Designing an antibody against a bacterial nucleoside diphosphate kinase regulator

An arginine stands on one strand of the target, the bacterial nucleoside diphosphate kinase regulator, where both chains of the starting antibody Fv meet it. Around it lie more strands, one bearing a histidine, and loops with acidic side chains. All structures and binding effects here come from calculation, not experiment.

Target sequence: MQALPSLVLTSKDEERLGALLHHGYRGDLRGCSPAVLDFLSKELARADVVDPRRVPPDVVTMNSRVLYSDDQRGIRREVTLVYPGAEKNGQGKISVLSSLGSALIGLSEGQSLSWLLPDEPWRTVSVHAVTYQPEASGRFAM

Starting antibody: VH: EVQLVESGGGLMRPGGSLKLSCAASGFTFSDHGMSWVRQTPEKRLEWVAYIFHDGSIKYYADTEKGRFTISRDNAKNTLYLQLSSLKIEDTAMYYCVRQPVKSDHMDYWGQGTSVTVSS VL: DIKMTQSPSSMYASLGERVTFTCKASQDIIKLVSWFQQRPGKSPKTLIYRSDKLEDGVPSRFSGSGSGQDYSLTISSLEYEDMGVYFCLQDQAYPYTFGGGTKLELK

Computed backbone of the complex, before any changes:
């Protein structure tokens, strides 16, 4: 069994994601997958929580732009990780409640994660670069 | 010191088989994906195959699909390429190429091993 | 498959000149381009990755740039040891594909 990668969350993201999960479990979010909610809840529970002003710049935080590989498909893509609803405001944005988005949050450059959700194929992603991180750019309110 | 040393090339007739090896040293082999890249007599570079760092995922060039098999033995720090049903157009210098998981680029090339296929 | 086009196939330059190689991709490859140098009789050597990142140990006279479909490699002041063939590679998606190369010769 392969060890899970260390996850890092800012205290702001942990608080906001916690609130998001609460609304999802109550059925307040349209189109929300129970499997993704359970997966993300487990990831939040195991993450190291740090001050937004001290998060390493290579950590995928909310609103970060990430270069990753979909290792099962053999392709590299760049996406911005956003809260639900914001993905409709621009190309290349994905919701943290998507299968991919829930896997990326809290990973650092050089880390890989493999996961299997119900009725979905086995997936592996690798993070190669955090090309924009709000915290590294001094933007702590995003 | 990083080293990649290919071996197993030679002169073959069409239809033959050959197994190339690449011995790796000076770095953590299991932290790296690996590719085979060949250089034709016309000096063109062609990617042939890739294997993920743990061996779980493999890719092949379309023209080589089904004839070649990439494999690795992380305990022995060795990459392999099994060439089968050789054709004259497989004549090339075959390079072992390292791809770190973090940077995900071809960062170091071996010295190459020569494969010649002629009737 | 993503096609990489390098032109010209040969170029001539004098010592000390600025030399620029170009490479065009058939689609946007989000800066996932590597550049390699092959000196006569040697295996290829990585110079640049992700369009503009210099590989450790490569002299600072080498630089890369570009985005979208258009990429370049520049030698700021040509030295004798820079003679050889220069290749680009897209590494956005398998199958990985190389350009045809540009041979640099002394004028």
């Amino acid at each position: 069994m392969q060890a899970l990668p260390s996850l890092v969350l800012t205290s702001k993201d942990e608080e906001r994601l916690g609130a998001l999960l609460h609304h999802g479990y109550r059925g307040d979010l349209r189109g929300c997958s129970p499997a993704v909610l359970d997966f993300l809840s487990k990831e939040l529970a195991r993450a190291d929580v740090v001050d937004p002003r001290r998060v390493p710049p290579d950590v995928v935080t909310m609103n970060s732009r990430v270069l990753y590989s979909d290792d099962q498909r053999g392709i590299r893509r760049e996406v911005t990780l956003v809260y639900p609803g914001a993905e409709k405001n621009g190309q290349g944005k994905i919701s943290v409640l998507s299968s991919l988005g829930s896997a990326l949050i809290g990973l650092s450059e050089g880390q890989s994660l493999s996961w299997l959700l119900p009725d979905e194929p086995w997936r592996t992603v690798s993070v190669h670069a955090v090309t924009y991180q709000p915290e590294a750019s001094g933007r702590f309110a995003m | 010191e990083v080293q990649l040393v290919e071996s197993g090339g030679g002169l073959m007739r069409p239809g033959g088989s050959l197994k190339l090896s690449c011995a790796a040293s000076g770095f953590t082999f299991s932290d790296h994906g690996m590719s085979w890249v060949r250089q034709t007599p016309e000096k063109r570079l062609e990617w042939v195959a890739y294997i993920f760092h743990d061996g779980s995922i493999k890719y092949y060039a379309d023209t080589e699909k089904g004839r070649f098999t990439i494999s690795r033995d992380n305990a022995k720090n060795t990459l392999y390429l099994q060439l089968s049903s050789l054709k004259i157009e497989d004549t090339a210098m075959y390079y072992c190429v390292r791809q770190p998981v973090k940077s995900d680029h071809m960062d170091y090339w071996g010295q190459g091993t020569s494969v010649t296929v002629s009737s | 498959d993503i096609k990489m086009t390098q032109s010209p196939s040969s170029m001539y330059a004098s010592l000390g000149e600025r030399v620029t190689f170009t490479c065009k991709a058939s689609q946007d490859i989000i800066k996932l381009v590597s550049w390699f140098q092959q000196r006569p009789g040697k295996s290829p050597k990585t110079l640049i990755y992700r369009s503009d990142k210099l590989e450790d140990g490569v002299p600072s006279r080498f630089s890369g740039s570009g985005s979208g479909q258009d990429y370049s490699l520049t030698i700021s002041s040509l030295e004798y040891e820079d003679m050889g063939v220069y290749f680009c590679l897209q590494d956005q998606a398998y199958p990985y594909t190389f350009g045809g190369g540009t041979k640099l010769e002394l004028k």

Antibody residues are marked VH or VL and numbered sequentially along each chain. Each mutant is compared with the parent sequence, meaning the best design up to that point.

What does VH V101Y, in CDR-H3, do to binding? Prediction: affinity falls steeply. In the parent sequence, VH V101 hydrogen-bonds through its backbone to target H128. The mutant cannot be placed on the target with confidence. Tyrosine has the same backbone groups, so the likely trouble is a ring too large for this spot.

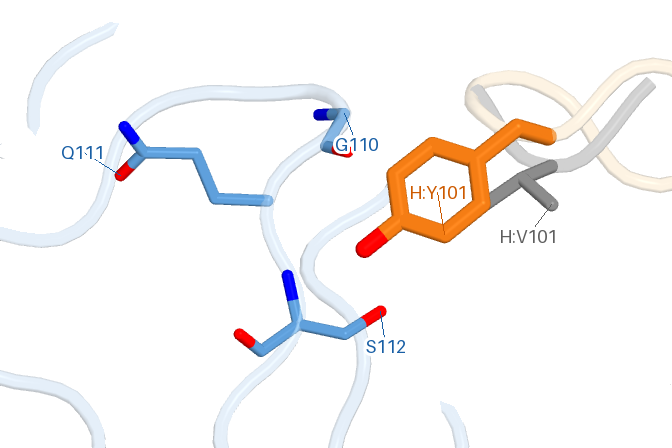
VH V101Y laid onto the parent pose near target G110, Q111 and S112, with the old side chain gray, the new one orange and target residues blue. Here and below, any dashes link polar atoms that lie close in one sampled model; a bond that most other predictions lack is treated as absent in the text.

How does VH I57V, in CDR-H2, compare? Prediction: the modelled interaction gets much weaker. VH I57 rests against target D71, whereas the valine mutant has no dependable binding pose. Valine is only one carbon smaller, so the fit may be exacting, though the contacts do not explain so large a loss.

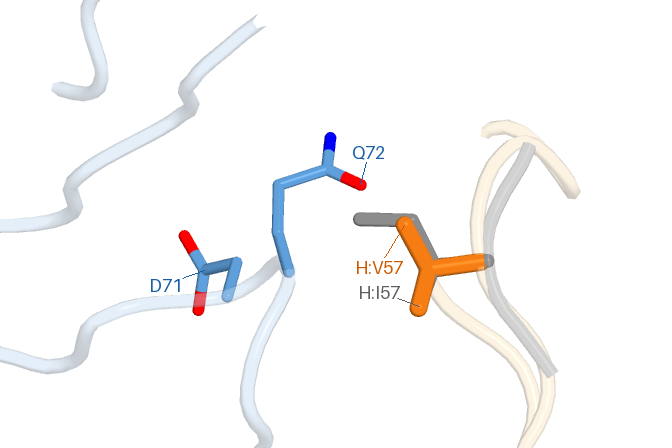
VH I57V overlaid on the parent pose, beside target D71 and Q72.

What follows from VH K102Y, in CDR-H3? Prediction: a large drop in affinity. VH K102 lies against target E109 and G110, and its backbone hydrogen-bonds to target H128. With tyrosine, the placement of the antibody becomes uncertain. A broad, rigid ring may not fit where the slender lysine does.

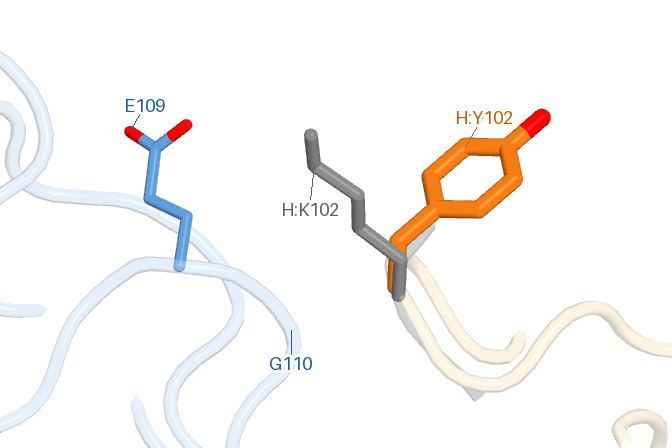
VH K102Y superimposed on the parent pose, with target E109 and G110.

What is the effect of VL L32F, in CDR-L1? Prediction: binding weakens sharply. VL L32 nestles against target L67 and R76, the arginine that both chains meet. No reliable complex emerges for the mutant. Phenylalanine is also hydrophobic, which suggests that size and shape matter here as well as nonpolar character.

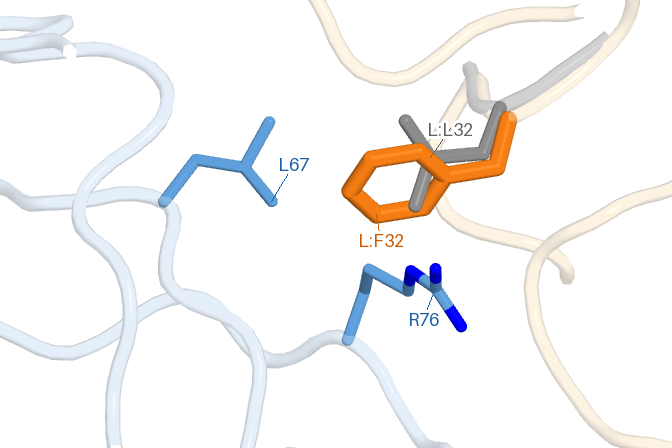
VL L32F laid onto the parent pose, next to target L67 and R76.

How does VL A93Y, in CDR-L3, fare? Prediction: affinity falls a long way. The small VL A93 touches target I75, and the tyrosine mutant finds no convincing pose. A large side chain could crowd the neighbouring VL Q92 and Y94, whose backbones hydrogen-bond to the target.

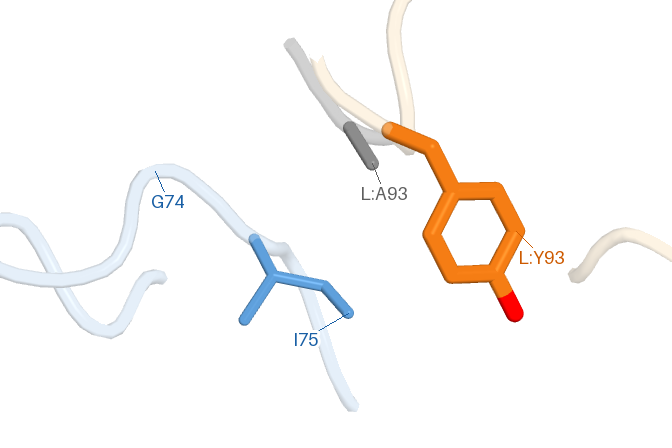
VL A93Y overlaid on the parent pose, near target G74 and I75.

What happens with VH I57Y? Prediction: the modelled interaction is far weaker. The isoleucine contact with target D71 gives way to a complex too uncertain to interpret. Since both a smaller and a larger replacement do poorly, the particular shape of isoleucine seems to matter.

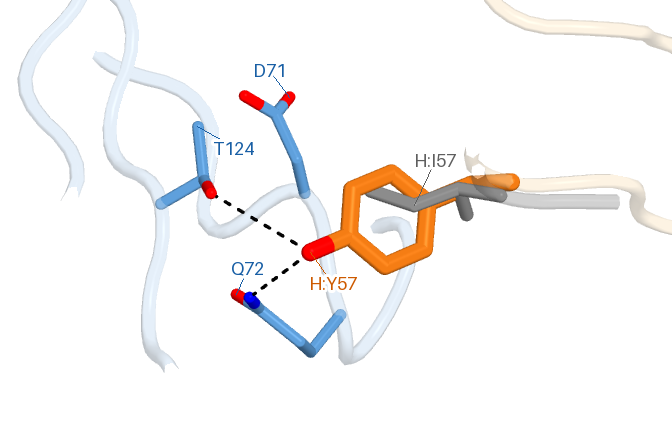
VH I57Y with target D71, Q72 and T124.

Where does VL Q92D, in CDR-L3, leave the design? Prediction: affinity is greatly reduced. VL Q92 pairs backbone to backbone with target R76 and makes a further hydrogen bond to that residue's main chain. The mutant has no trustworthy pose. An acid might seem suited to target R76 and R77, but aspartate is shorter than glutamine and its side chain cannot donate a hydrogen bond, which may be what this position needs.

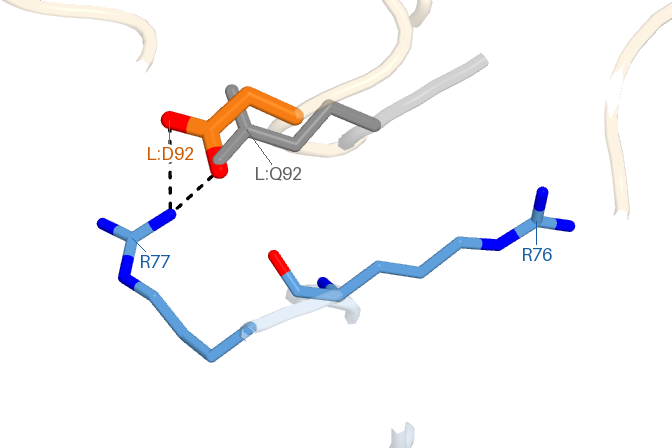
VL Q92D beside target R76 and R77.

What comes of VH I57R? Prediction: affinity falls. Arginine keeps the packing against target D71 and adds a salt bridge to it. Elsewhere, however, VH F52 loses touch with target T124, and VH Y59 loses its hydrogen bonds to the backbone of target Q72 and R73. The new charge pair apparently does not make up for the fit of isoleucine, which stays.

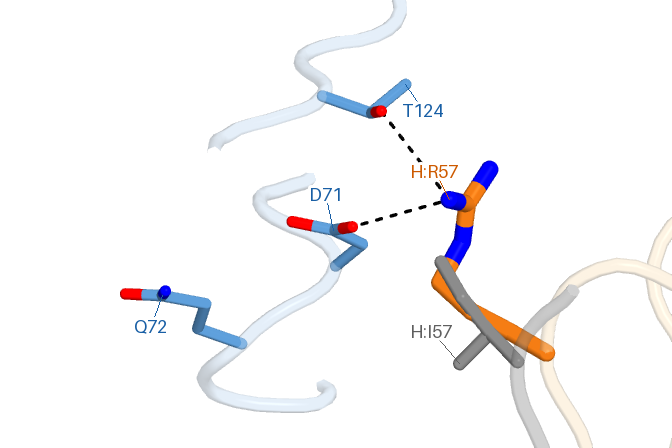
VH I57R with target D71, Q72 and T124.

What does VH K102P do? Prediction: affinity rises. Proline keeps the contact with target E109 and the backbone hydrogen bond to target H128, and packs against H128 in place of G110. VH D104 now also packs against target R76, and VL D91 forms a salt bridge with it. The VH F52 and Y59 contacts lost with VH I57R disappear here too, so they seem dispensable. Proline may steady the loop while avoiding the bulk of tyrosine. This mutant becomes the parent sequence.

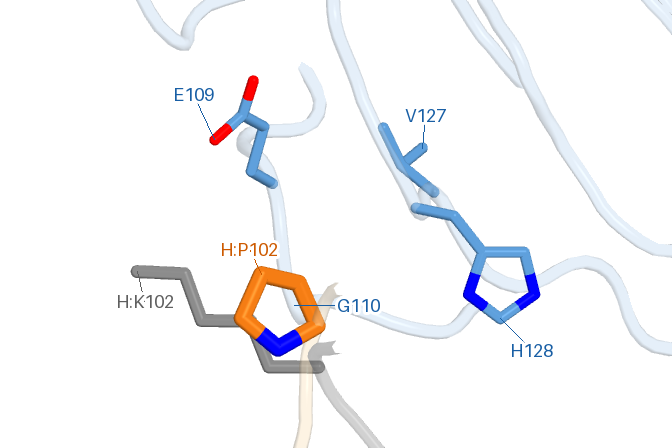
VH K102P among target E109, G110, V127 and H128.

How does VH F52K, in CDR-H2, affect binding? Prediction: the modelled interaction gets much stronger. Phenylalanine merely leans on target D71. Lysine forms a salt bridge with it and hydrogen-bonds to target S112 and S126, although VH D104 loses its packing against target R76. A carboxylate flanked by hydroxyls is a natural home for an ammonium group, which probably explains the gain. The parent sequence now carries both VH K102P and VH F52K.

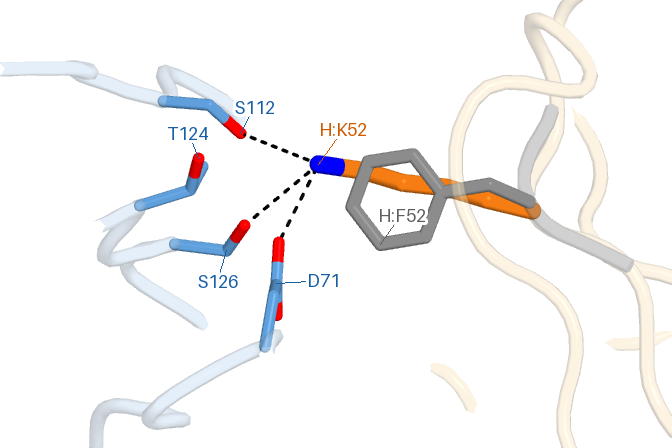
VH F52K with target D71, S112, T124 and S126.

What is the result of VL Y96F, in CDR-L3? Prediction: affinity holds about level. Removing the hydroxyl trades a hydrogen bond to target R76 for packing against it, while VH D104 gains packing and a backbone hydrogen bond to the same arginine. Either these offset the loss or the original bond contributes little. The parent sequence keeps tyrosine.

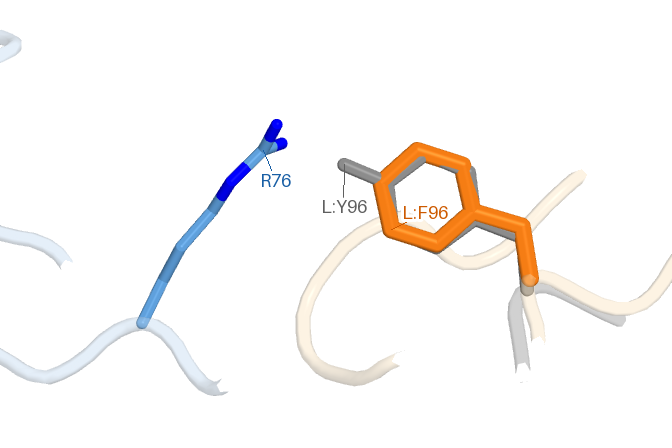
VL Y96F next to target R76.

What about VL D91S, also in CDR-L3? Prediction: binding is essentially unchanged. In the current parent sequence, VL D91 only grazes target R76, and serine does likewise. The salt bridge seen earlier thus appears to count for little here, and the change is not kept.

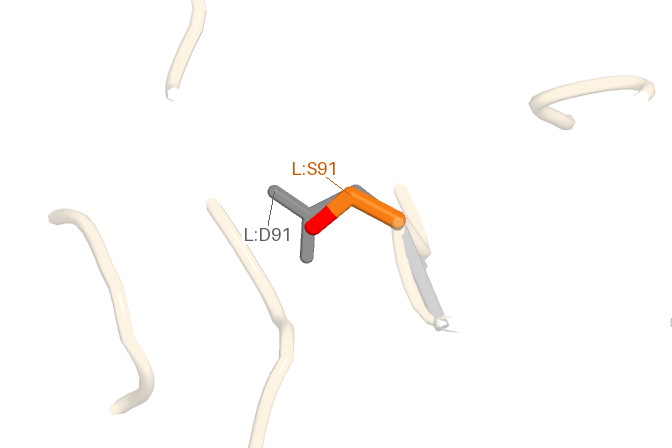
VL D91S, with no target residue near enough to draw.

How does VL Y96R turn out? Prediction: the modelled interaction stays about as strong. The hydrogen bond to target R76 is replaced by a positive charge close to that arginine, and the backbone of VH S103 gains a hydrogen bond to it. Like charges usually repel, but long, flexible side chains may be able to limit the cost. The parent sequence stands.

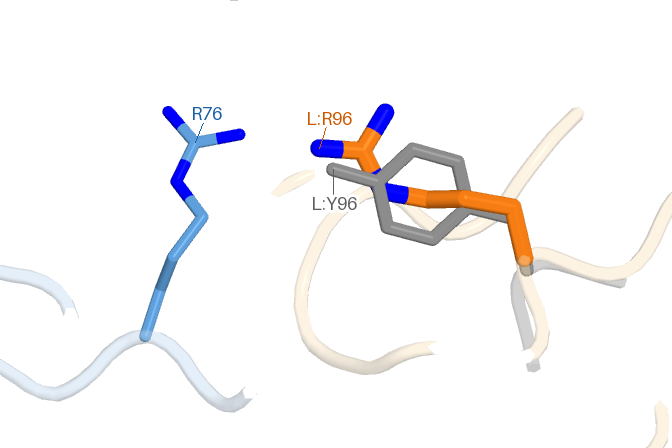
VL Y96R alongside target R76.

What does VL Y96Q bring? Prediction: no appreciable shift in affinity. Glutamine hardly reaches target R76, which instead picks up a backbone hydrogen bond from VH D104. Neither the tyrosine ring nor its hydrogen bond appears necessary, but with nothing gained the change is set aside.

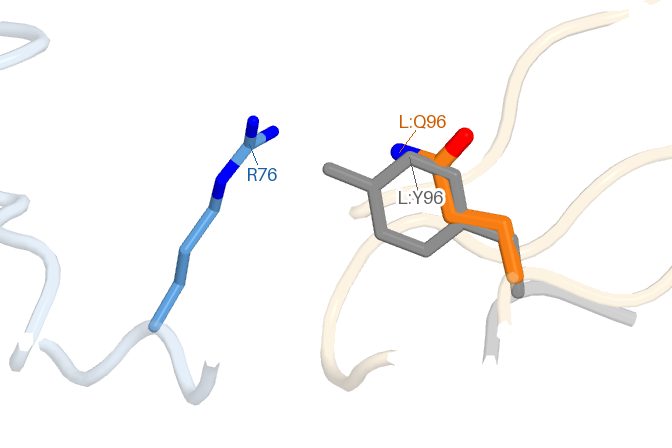
VL Y96Q with target R76.

What is the effect of VH K52E? Prediction: affinity falls drastically. Lysine ties together target D71, S112 and S126, whereas the glutamate mutant cannot be positioned reliably. Glutamate would face D71 with a like charge and cannot donate hydrogen bonds to the serines. Together with the phenylalanine result, this suggests a real preference for a positive donor, and lysine stays.

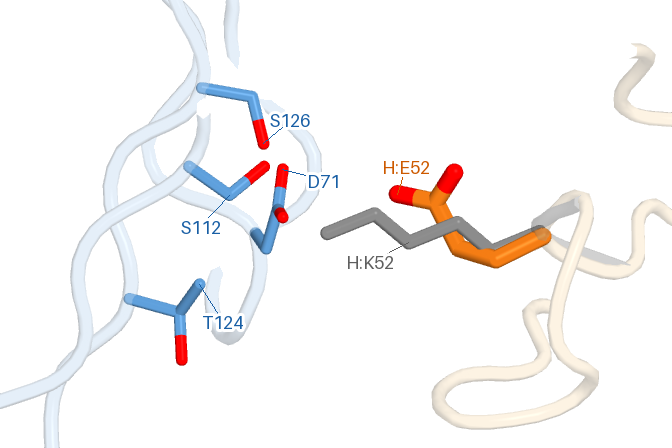
VH K52E laid onto the parent pose, with target D71, S112, T124 and S126.

How does VL D91E compare? Prediction: affinity is much the same. Despite its extra length, glutamate only brushes target R76, as aspartate does. The position seems peripheral to the interface, and the parent sequence is retained.

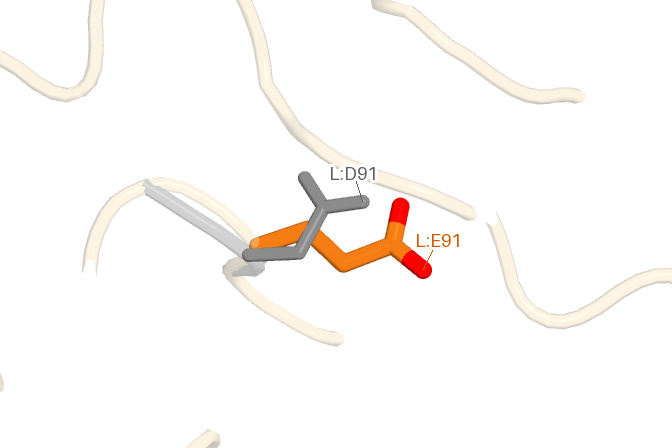
VL D91E, with no target residue within drawing distance.

What happens with VL Y96G? Prediction: the modelled interaction is about unchanged. The hydrogen bond to target R76 goes, and glycine makes no lasting contact with the target. That the whole side chain can be removed suggests it adds little, consistent with the other replacements here. The change is not carried forward.

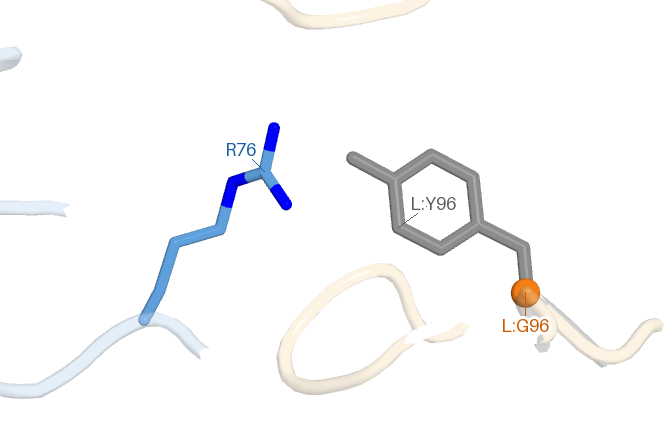
VL Y96G near target R76.

The best design overall combines VH K102P and VH F52K. Its interface is modelled with confidence, and its predicted affinity is far above that of the starting antibody.

Final antibody: VH: EVQLVESGGGLMRPGGSLKLSCAASGFTFSDHGMSWVRQTPEKRLEWVAYIKHDGSIKYYADTEKGRFTISRDNAKNTLYLQLSSLKIEDTAMYYCVRQPVPSDHMDYWGQGTSVTVSS VL: DIKMTQSPSSMYASLGERVTFTCKASQDIIKLVSWFQQRPGKSPKTLIYRSDKLEDGVPSRFSGSGSGQDYSLTISSLEYEDMGVYFCLQDQAYPYTFGGGTKLELK

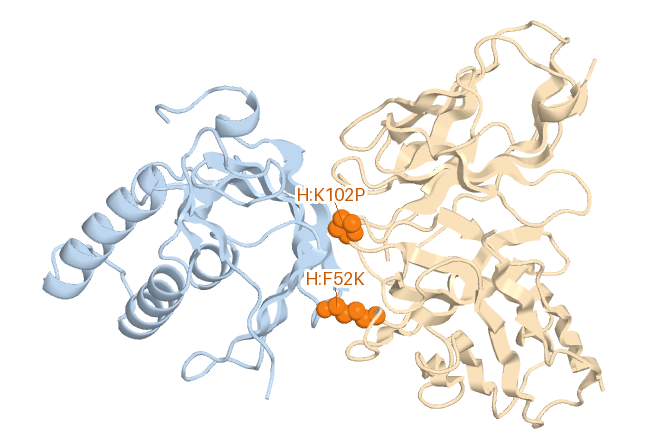
The whole final complex, with the target pale blue, the antibody pale orange and the side chains that differ from the start as orange spheres.

For this target, the predictions favor a positive hydrogen-bond donor, lysine at VH 52, facing target D71, S112 and S126, with isoleucine at VH 57 packed against D71. In CDR-H3 they favor compact residues: valine at VH 101 against target G110, and proline at VH 102 against target E109 and H128. Target R76 is held by a salt bridge from VH D104, packing from VL L32 and backbone pairing with VL Q92, while VH Y59 and VL Y94 hydrogen-bond to the backbone of the nearby target D71 and G74, respectively. VH D104, VH Y59 and VL Y94 are never varied, so their importance is inferred from contacts alone.

VL 91 and VL 96 tolerate every replacement tried, with no predicted gain. The predictions disfavor aromatic bulk at VH 57, 101 and 102 and at VL 32 and 93, valine or arginine at VH 57, and an acid at VH 52 or VL 92.